Design review: a minibinder for a Legionella HEPN domain-containing protein

The target is a HEPN domain-containing protein from Legionella, and the sequence used may cover just one domain of it.

Target sequence: MKNQKKGRGFHMDRRYLSPLELLGIATQHAYTADYMLQQIANGMYRGGETIAVFSPITSLMYVAFQLTFKAYCLHDHRPIKEYKNLMELVELNSHLGLSSNDIFLLKTLSRQQVFNKGVDYDLWENQQQLHVFCEEIISLYERVQSMMPLELQSDYQE

The binder is a helical protein of 64 residues, starting from this sequence: SFEELIEIFYKALKSDNPEEGIKELSEEFKEEYDELAEKKDEKAIIELITLFVELLHIIVSKFI

Co-folded model of the target and the binder:
């Protein structure tokens, strides 16, 4: 086949990942975010250093949602275009029936711009609100993952 | 150590299996975290977290 990938001596552009591979990577981000949040709950930090941990948690979850929604689009054989933000992927997955509160959480996560930026504490009244937000985002991710198409669930659980 | 984390990062970058590479990187991160947490070295923990998130971003940016 003359159009096969991995032509002789030719290094391919971007490696394509299957929906299952994308979900695995997303799950590792979510597991690590949850691990970090559990360490805060166990009192491992003092004072202002706790704030520095919430930004990485939200950054990991942003990526976890991105990859998960992308995997669902690819599984449904829908066209994948370049995306600028999480909410574009959320809109493409509107059939999942997320609640208005779930959509609000995802919009809040998207607006934080936490990837490569710090948490904007001018938007949060206190660390407890931010801690609750992280708990809600991680819980939402678990619900979104449970909405996985049955074919993916079977393969993923192996 | 941070050197071990960086070694696993480079291995993950060269791997044909990015999921396994990220899993290995995440496992090393947790090990380093636990060691620093036992020493209560909060400054080093924040440096480790910052490095880890940056390394993950580099790996996954081509799939986003």
């Amino acid at each position: 086949m003359k159009n096969q990938k991995k032509g002789r001596g030719f290094h391919m552009d971007r490696r394509y990942l299957s929906p299952l591979e994308l979900l695995g990577i997303a799950t590792q981000h979510a597991y690590t975010a949850d691990y970090m949040l559990q360490q805060i709950a166990n009192g491992m930090y003092r004072g202002g250093e706790t704030i520095a941990v919430f930004s990485p948690i939200t950054s990991l979850m942003y990526v976890a949602f991105q990859l998960t929604f992308k995997a669902y689009c690819l599984h449904d054989h829908r066209p994948i275009k370049e995306y600028k933000n999480l909410m574009e992927l959320v809109e493409l997955n509107s059939h999942l029936g997320l609640s208005s509160n779930d959509i609000f959480l995802l919009k809040t996560l998207s607006r934080q711009q936490v990837f490569n930026k710090g948490v904007d504490y001018d938007l949060w009244e206190n660390q407890q609100q931010l801690h609750v937000f992280c708990e809600e985002i991680i819980s939402l991710y678990e619900r979104v993952q449970s909405m996985m198409p049955l074919e993916l669930q079977s393969d993923y659980q192996e | 150590s941070f050197e071990e984390l960086i070694e696993i990062f480079y291995k993950a970058l060269k791997s044909d299996n990015p999921e396994e590479g990220i899993k290995e990187l995440s496992e090393e991160f947790k090990e380093e975290y636990d060691e620093l947490a036992e020493k209560k070295d909060e400054k080093a923990i924040i440096e480790l977290i910052t490095l880890f998130v940056e390394l993950l971003h580099i790996i996954v940016s081509k799939f986003i």

The site on the target is mostly helical. One stretch presents I25, Q28, H29, T32, Y35 and M36, and another presents V53, P56, L60, V63, L67 and K70, with loop residues R15, L17 and Y45 nearby. The binder meets this surface mainly through its second and third helices. None of these binders has been made or assayed, so all structures and outcomes are computed. Each variant is compared with the parent, the best design up to that point.

1. P18G removes a proline in binder helix 2 that rests against target L17 and I25. This variant is predicted to underperform the parent by a wide margin, and it cannot be placed reliably on the target. Glycine probably gives up both nonpolar surface and the backbone rigidity that the proline ring supplies.

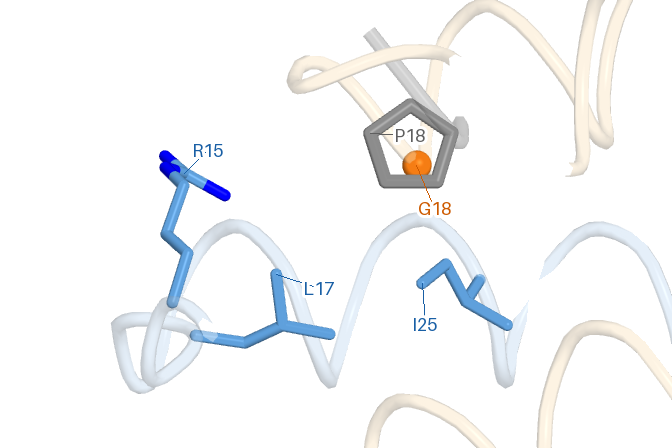
Binder P18G beside target R15, L17 and I25, with the old side chain in gray, the new one in orange and target residues in blue. Here and below, any dashes link polar atoms that lie close in one sampled model; only those that persist from model to model count as bonds in the text.

2. E19M replaces a helix 2 glutamate lying against target G24 and I25, and L56K replaces a helix 3 leucine touching target H29. Modelled binding is judged far worse, with no dependable bound arrangement. Burying a lysine charge at position 56 is a plausible cause, although the two replacements cannot be separated.

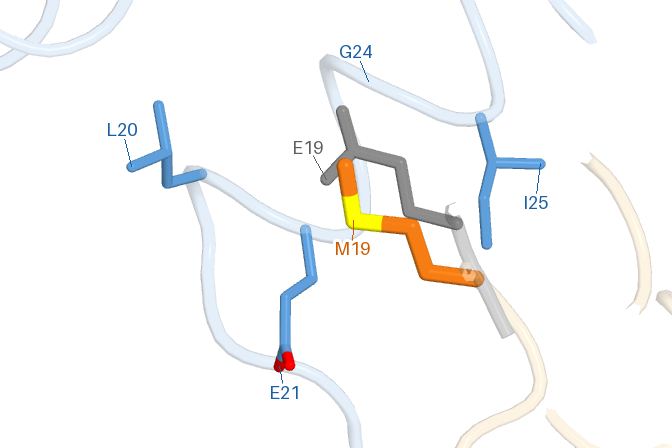
Binder E19M with target L20, E21, G24 and I25.

3. D16E, F29Y and E42D come together. In the parent, loop residue D16 makes a backbone hydrogen bond with target R15, helix 2 residue F29 covers target T32, Y35 and M36, and helix 3 residue E42 bonds to the backbone of target R46. The predicted result is a large loss, and no credible complex emerges. All three replacements look conservative, but a new hydroxyl at 29 may be costly in a largely nonpolar patch.

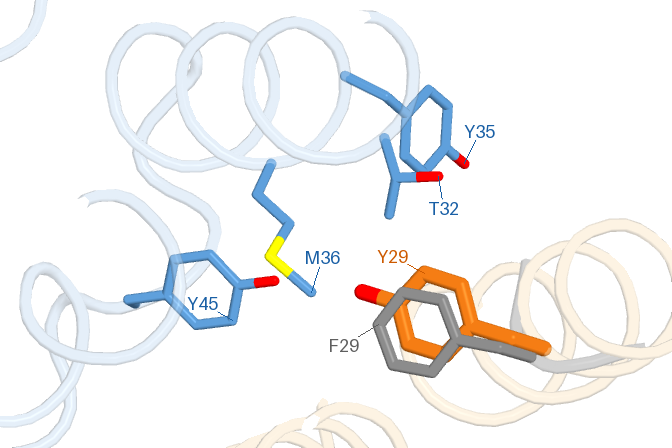
Binder F29Y among target T32, Y35, M36 and Y45.

4. L56F puts an aromatic ring where leucine meets target H29. We would expect much weaker binding than the parent's, and the binder's placement becomes uncertain. As the only replacement, it suggests that this spot has little room for a broad, rigid side chain.

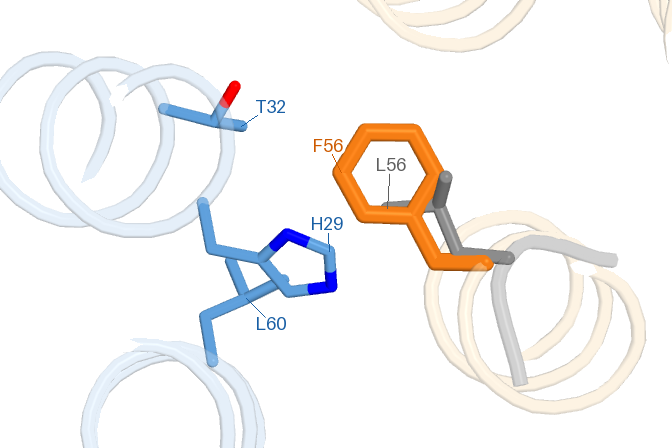
Binder L56F near target H29, T32 and L60.

5. E19V exchanges the glutamate against target G24 and I25 for a small branched residue. The variant likely ranks above the parent as a binder, and it becomes the new parent. V19 keeps both contacts and adds target E21, while binder P18 loses touch with target I25. A compact nonpolar group probably suits this surface, and removing a negative charge near target E21 may also help.

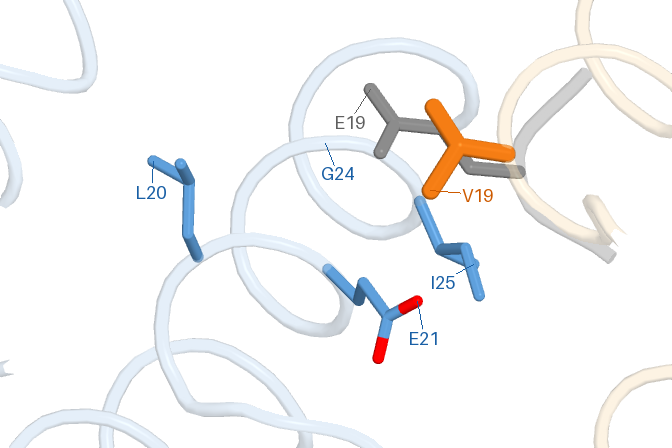
Binder E19V with target L20, E21, G24 and I25.

6. F63I and I64L alter the binder's C-terminus. F63 lies on target R15 and L17, I64 touches target Q66, and they make backbone hydrogen bonds with target K70 and R14, respectively. The pair lowers predicted affinity. I63 retains only target L17, L64 shifts to target L67, and both hydrogen bonds disappear. Losing the ring that spans the arginine and leucine may account for part of the cost.

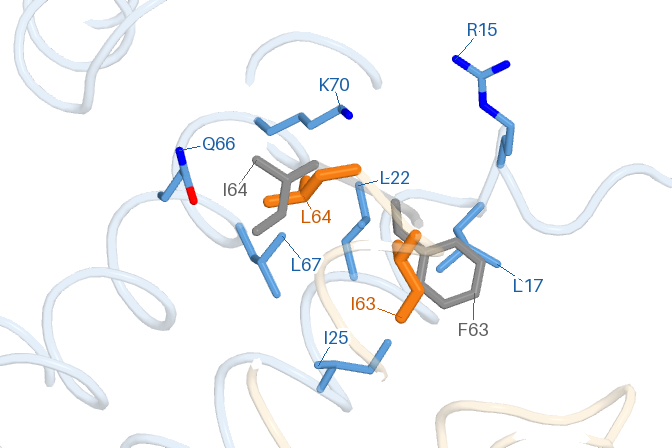
Binder F63I and I64L with target R15, L17, Q66, L67 and K70.

7. S26T, K30R and D34L run along helix 2, where S26 grazes target Q28 and T32, K30 leans on target Y35, and D34 hydrogen-bonds to that tyrosine. The variant is computed to underperform the parent. All three new side chains make only glancing contact, binder F29 loses target Y35, and binder V19 loses target G24. A general loosening around the tyrosine is the likeliest explanation.

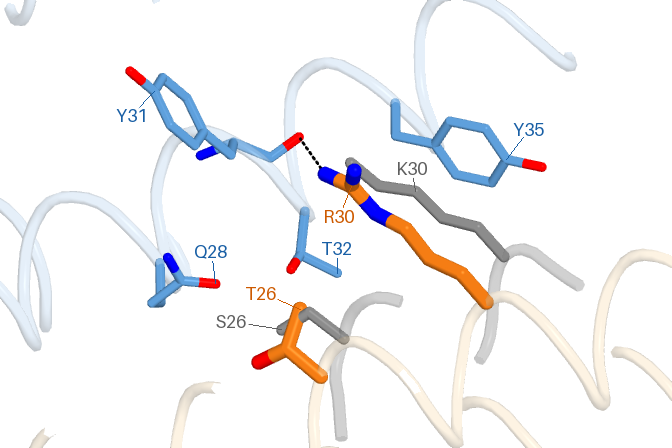
Binder K30R and S26T facing target Q28, Y31, T32 and Y35.

8. D16M, K23I and F29M replace the loop residue bonded to target R15, a helix 2 lysine against target Q28, and the ring over target T32, Y35 and M36. Predicted binding is judged far worse. M16 keeps the backbone bond and adds packing, and I23 still touches the glutamine, but M29 only brushes target T32 and M36. That points to lost aromatic packing, without isolating it.

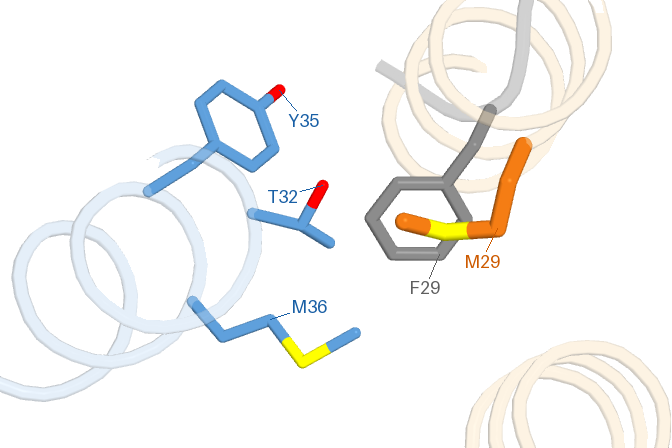
Binder F29M with target T32, Y35 and M36.

9. I49T changes a helix 3 residue seated on target M36, V53 and P56, while F63Y and I64Q change the terminal pair that contacts target R14, R15, L17, Q66 and K70. The prediction is essentially no change, and the parent stays. T49 loses target V53, Y63 still covers target R15 and L17, and the hydrogen bond to target K70 now comes from Q64. The replacements may each be tolerated, or their effects may cancel.

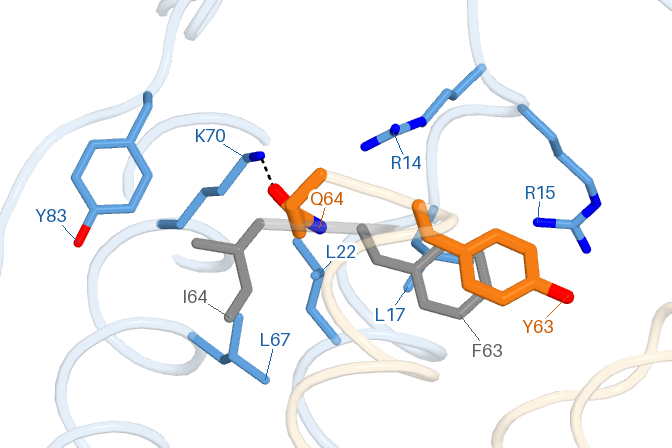
Binder F63Y and I64Q near target R14, R15, L17, K70 and Y83.

10. K23Y substitutes tyrosine for the lysine against target Q28. Binding is expected to be weaker than the parent's. Y23 still touches the glutamine, but binder D16 loses its bond with target R15 and binder V19 loses target G24. The bulky ring may nudge this end of the helix without adding a polar interaction in return.

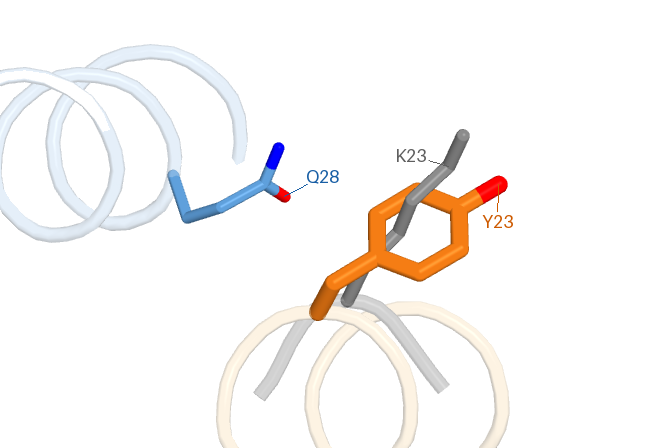
Binder K23Y beside target Q28.

11. K23N and E42Q put neutral amides in place of the lysine on target Q28 and the glutamate bonded to the backbone of target R46. The variant likely ranks above the parent, and both replacements are carried forward. N23 hydrogen-bonds to target Q28, and binder S26 settles against the same residue. Q42 trades its bond for packing against target Y45 and R46, while binder D16 loses its bond with target R15. A short amide plausibly suits the glutamine, but either replacement could supply the gain.

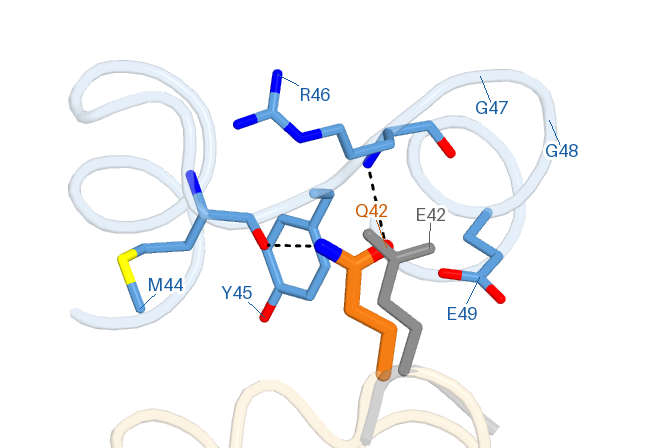
Binder E42Q with target M44, Y45, R46 and E49.

12. N23E changes the amide bonded to target Q28, and F29Y adds a hydroxyl to the ring over target T32, Y35 and M36. Computed affinity falls sharply from the parent's. E23 touches target Q28 without a hydrogen bond, and binder S26 loses its contact there, while Y29 keeps the ring's partners. The lost bond may matter, as may a cost of burying the hydroxyl that the contacts do not reveal.

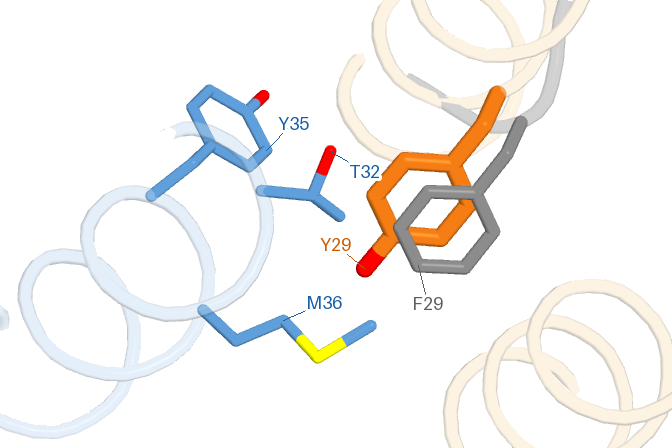
Binder F29Y against target T32, Y35 and M36.

13. K30H replaces the lysine on target Y35, and K43N replaces a helix 3 lysine with no persistent target contact. The variant is predicted to fall far short of the parent. H30 touches target Y31 and Y35, N43 grazes target E49, and binder F29 loses target Y35. Binder D16 and S26 both gain hydrogen bonds, so the contacts do not explain a drop this large.

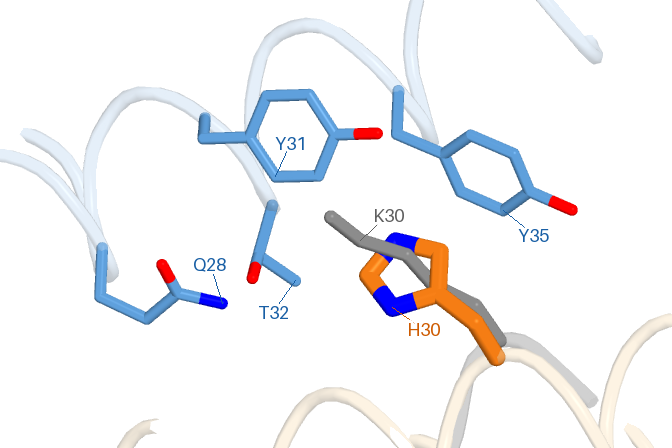
Binder K30H with target Q28, Y31, T32 and Y35.

14. S26D, I46Y and I64Q change residues touching target Q28, A52 and L67, respectively. Modelled binding is judged far worse, and no trustworthy complex is found. Because glutamine at 64 appears in a roughly neutral combination in variant 9, suspicion falls more on the new charge at 26 or the added bulk at 46 in helix 3.

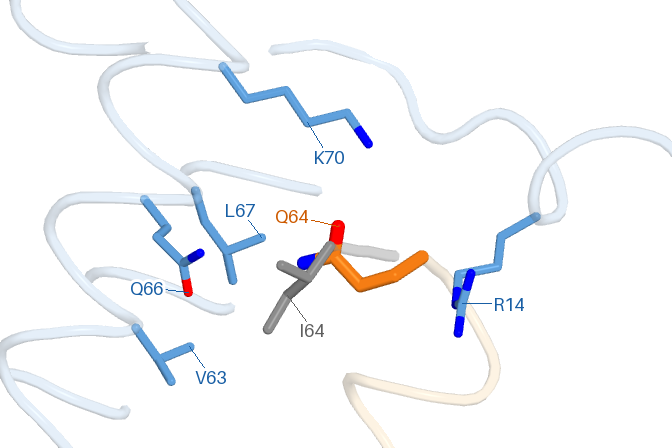
Binder I64Q, laid onto the parent's pose, with target R14, V63, Q66, L67 and K70.

15. F29L and K30P replace the ring over target T32, Y35 and M36 and the neighboring lysine on target Y35. The predicted result is a large loss, with no well-defined binding mode. Proline within helix 2 probably disrupts its backbone hydrogen bonding, and leucine may cover the patch less fully.

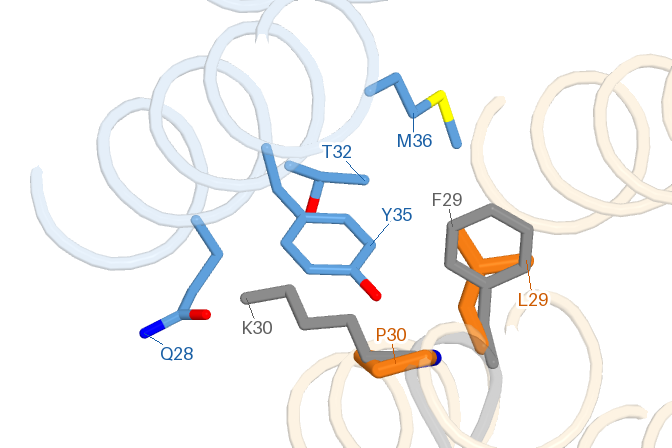
Binder F29L and K30P with target Q28, T32, Y35 and M36.

16. V19F, Y33R and L56I change the valine on target E21 and I25, a helix 2 tyrosine on target Y35 and Q39, and the leucine on target H29. We would expect far weaker binding, and the variant has no reliable position on the target. Crowding at 19, a lost ring at 33 and branching near the backbone at 56 are all possible causes.

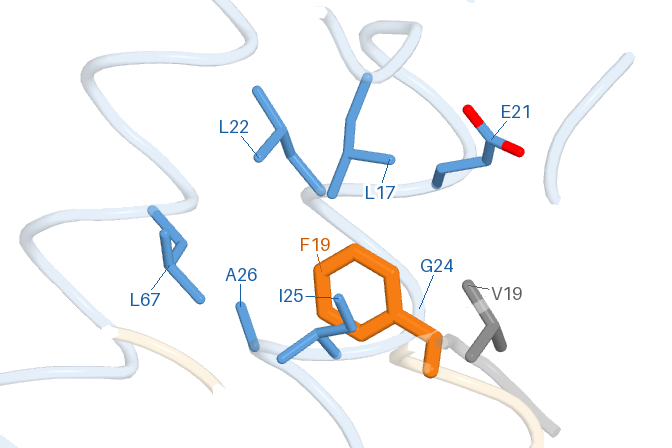
Binder V19F, laid onto the parent's pose, near target L17, E21, G24 and I25.

17. Y10E changes a helix 1 residue with no lasting target contact, I49M changes the isoleucine on target M36, V53 and P56, and L56M changes the leucine on target H29. The variant likely ranks above the parent, and all three replacements are kept. E10 still makes no steady contact, both methionines retain their predecessors' partners, and binder F52 gains target M36 and L60. Flexible, unbranched side chains may let helix 3 seat more closely, although no single replacement can take the credit.

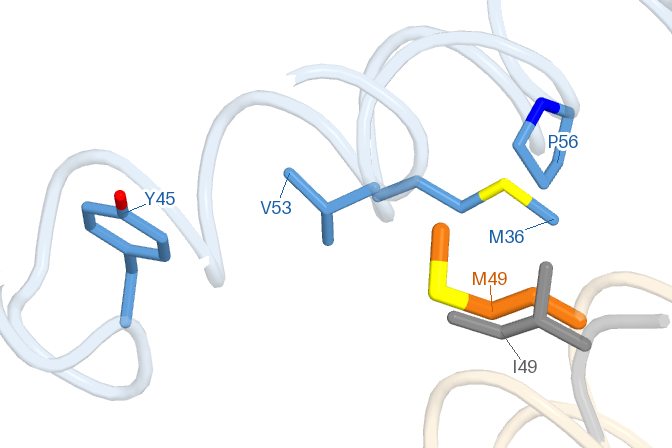
Binder I49M with target M36, Y45, V53 and P56.

18. F29V and Y33K replace the helix 2 rings that together cover target T32, Y35, M36 and Q39. Predicted affinity drops steeply from the parent's, and no convincing complex forms. A short valine and a charged lysine probably cannot reproduce the broad packing around the target's tyrosine.

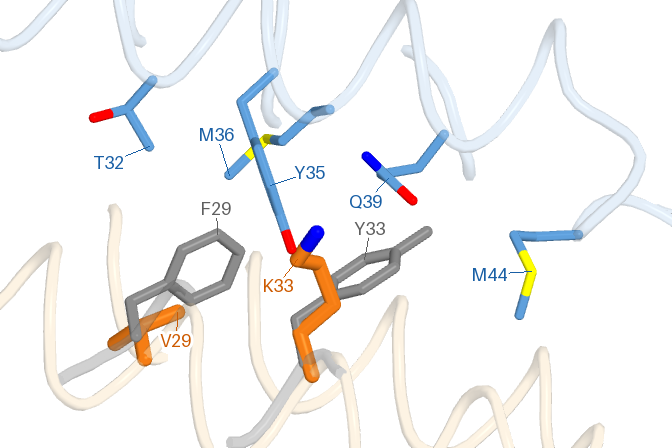
Binder Y33K and F29V, laid onto the parent's pose, with target T32, Y35, M36 and Q39.

The best design overall is variant 17, which carries Y10E, E19V, K23N, E42Q, I49M and L56M. It is predicted to bind far better than the starting design, and its interface is modelled with confidence.

Final sequence: SFEELIEIFEKALKSDNPVEGINELSEEFKEEYDELAEKKDQKAIIELMTLFVELMHIIVSKFI

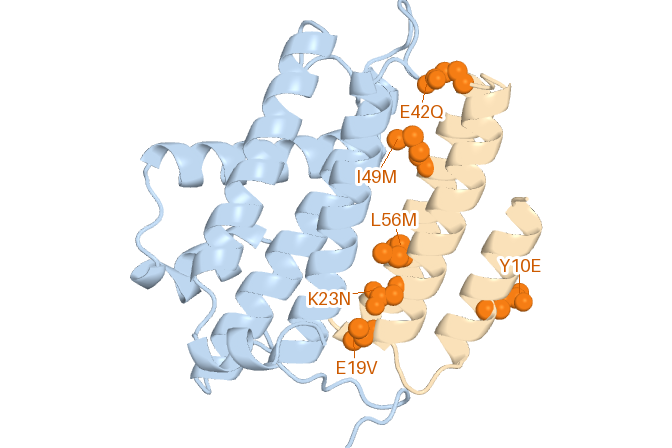
The final complex, with the target in pale blue, the binder in pale orange and side chains that differ from the start as orange spheres.

On binder helix 2, the predictions favor keeping F29, K30, Y33 and D34 gathered around target Y35, with F29 also covering target T32 and M36. Every variant that replaces F29 fares far worse, though each carries other replacements too. Earlier in the helix, they favor proline at 18, compact valine at 19 against target E21 and I25, and small neutral polar residues at 23 and 26, which in the final model hydrogen-bond to target Q28 and T32, respectively.

On binder helix 3, they favor a nonpolar face of I46, M49, F52, V53 and M56, set against target H29, T32, M36, V53, P56 and L60. An aromatic residue at 63 appears to suit target R15 and L17. Binder E10 and Q42 arrive alongside other replacements and make no steady contact in the final interface, so their value is unresolved. The clearest things to avoid are glycine at 18, phenylalanine at 56 and, less severely, tyrosine at 23, each tried alone. The combined variants also argue against proline within helix 2, bulky rings at 19 or 46, and charges at 26 or 56.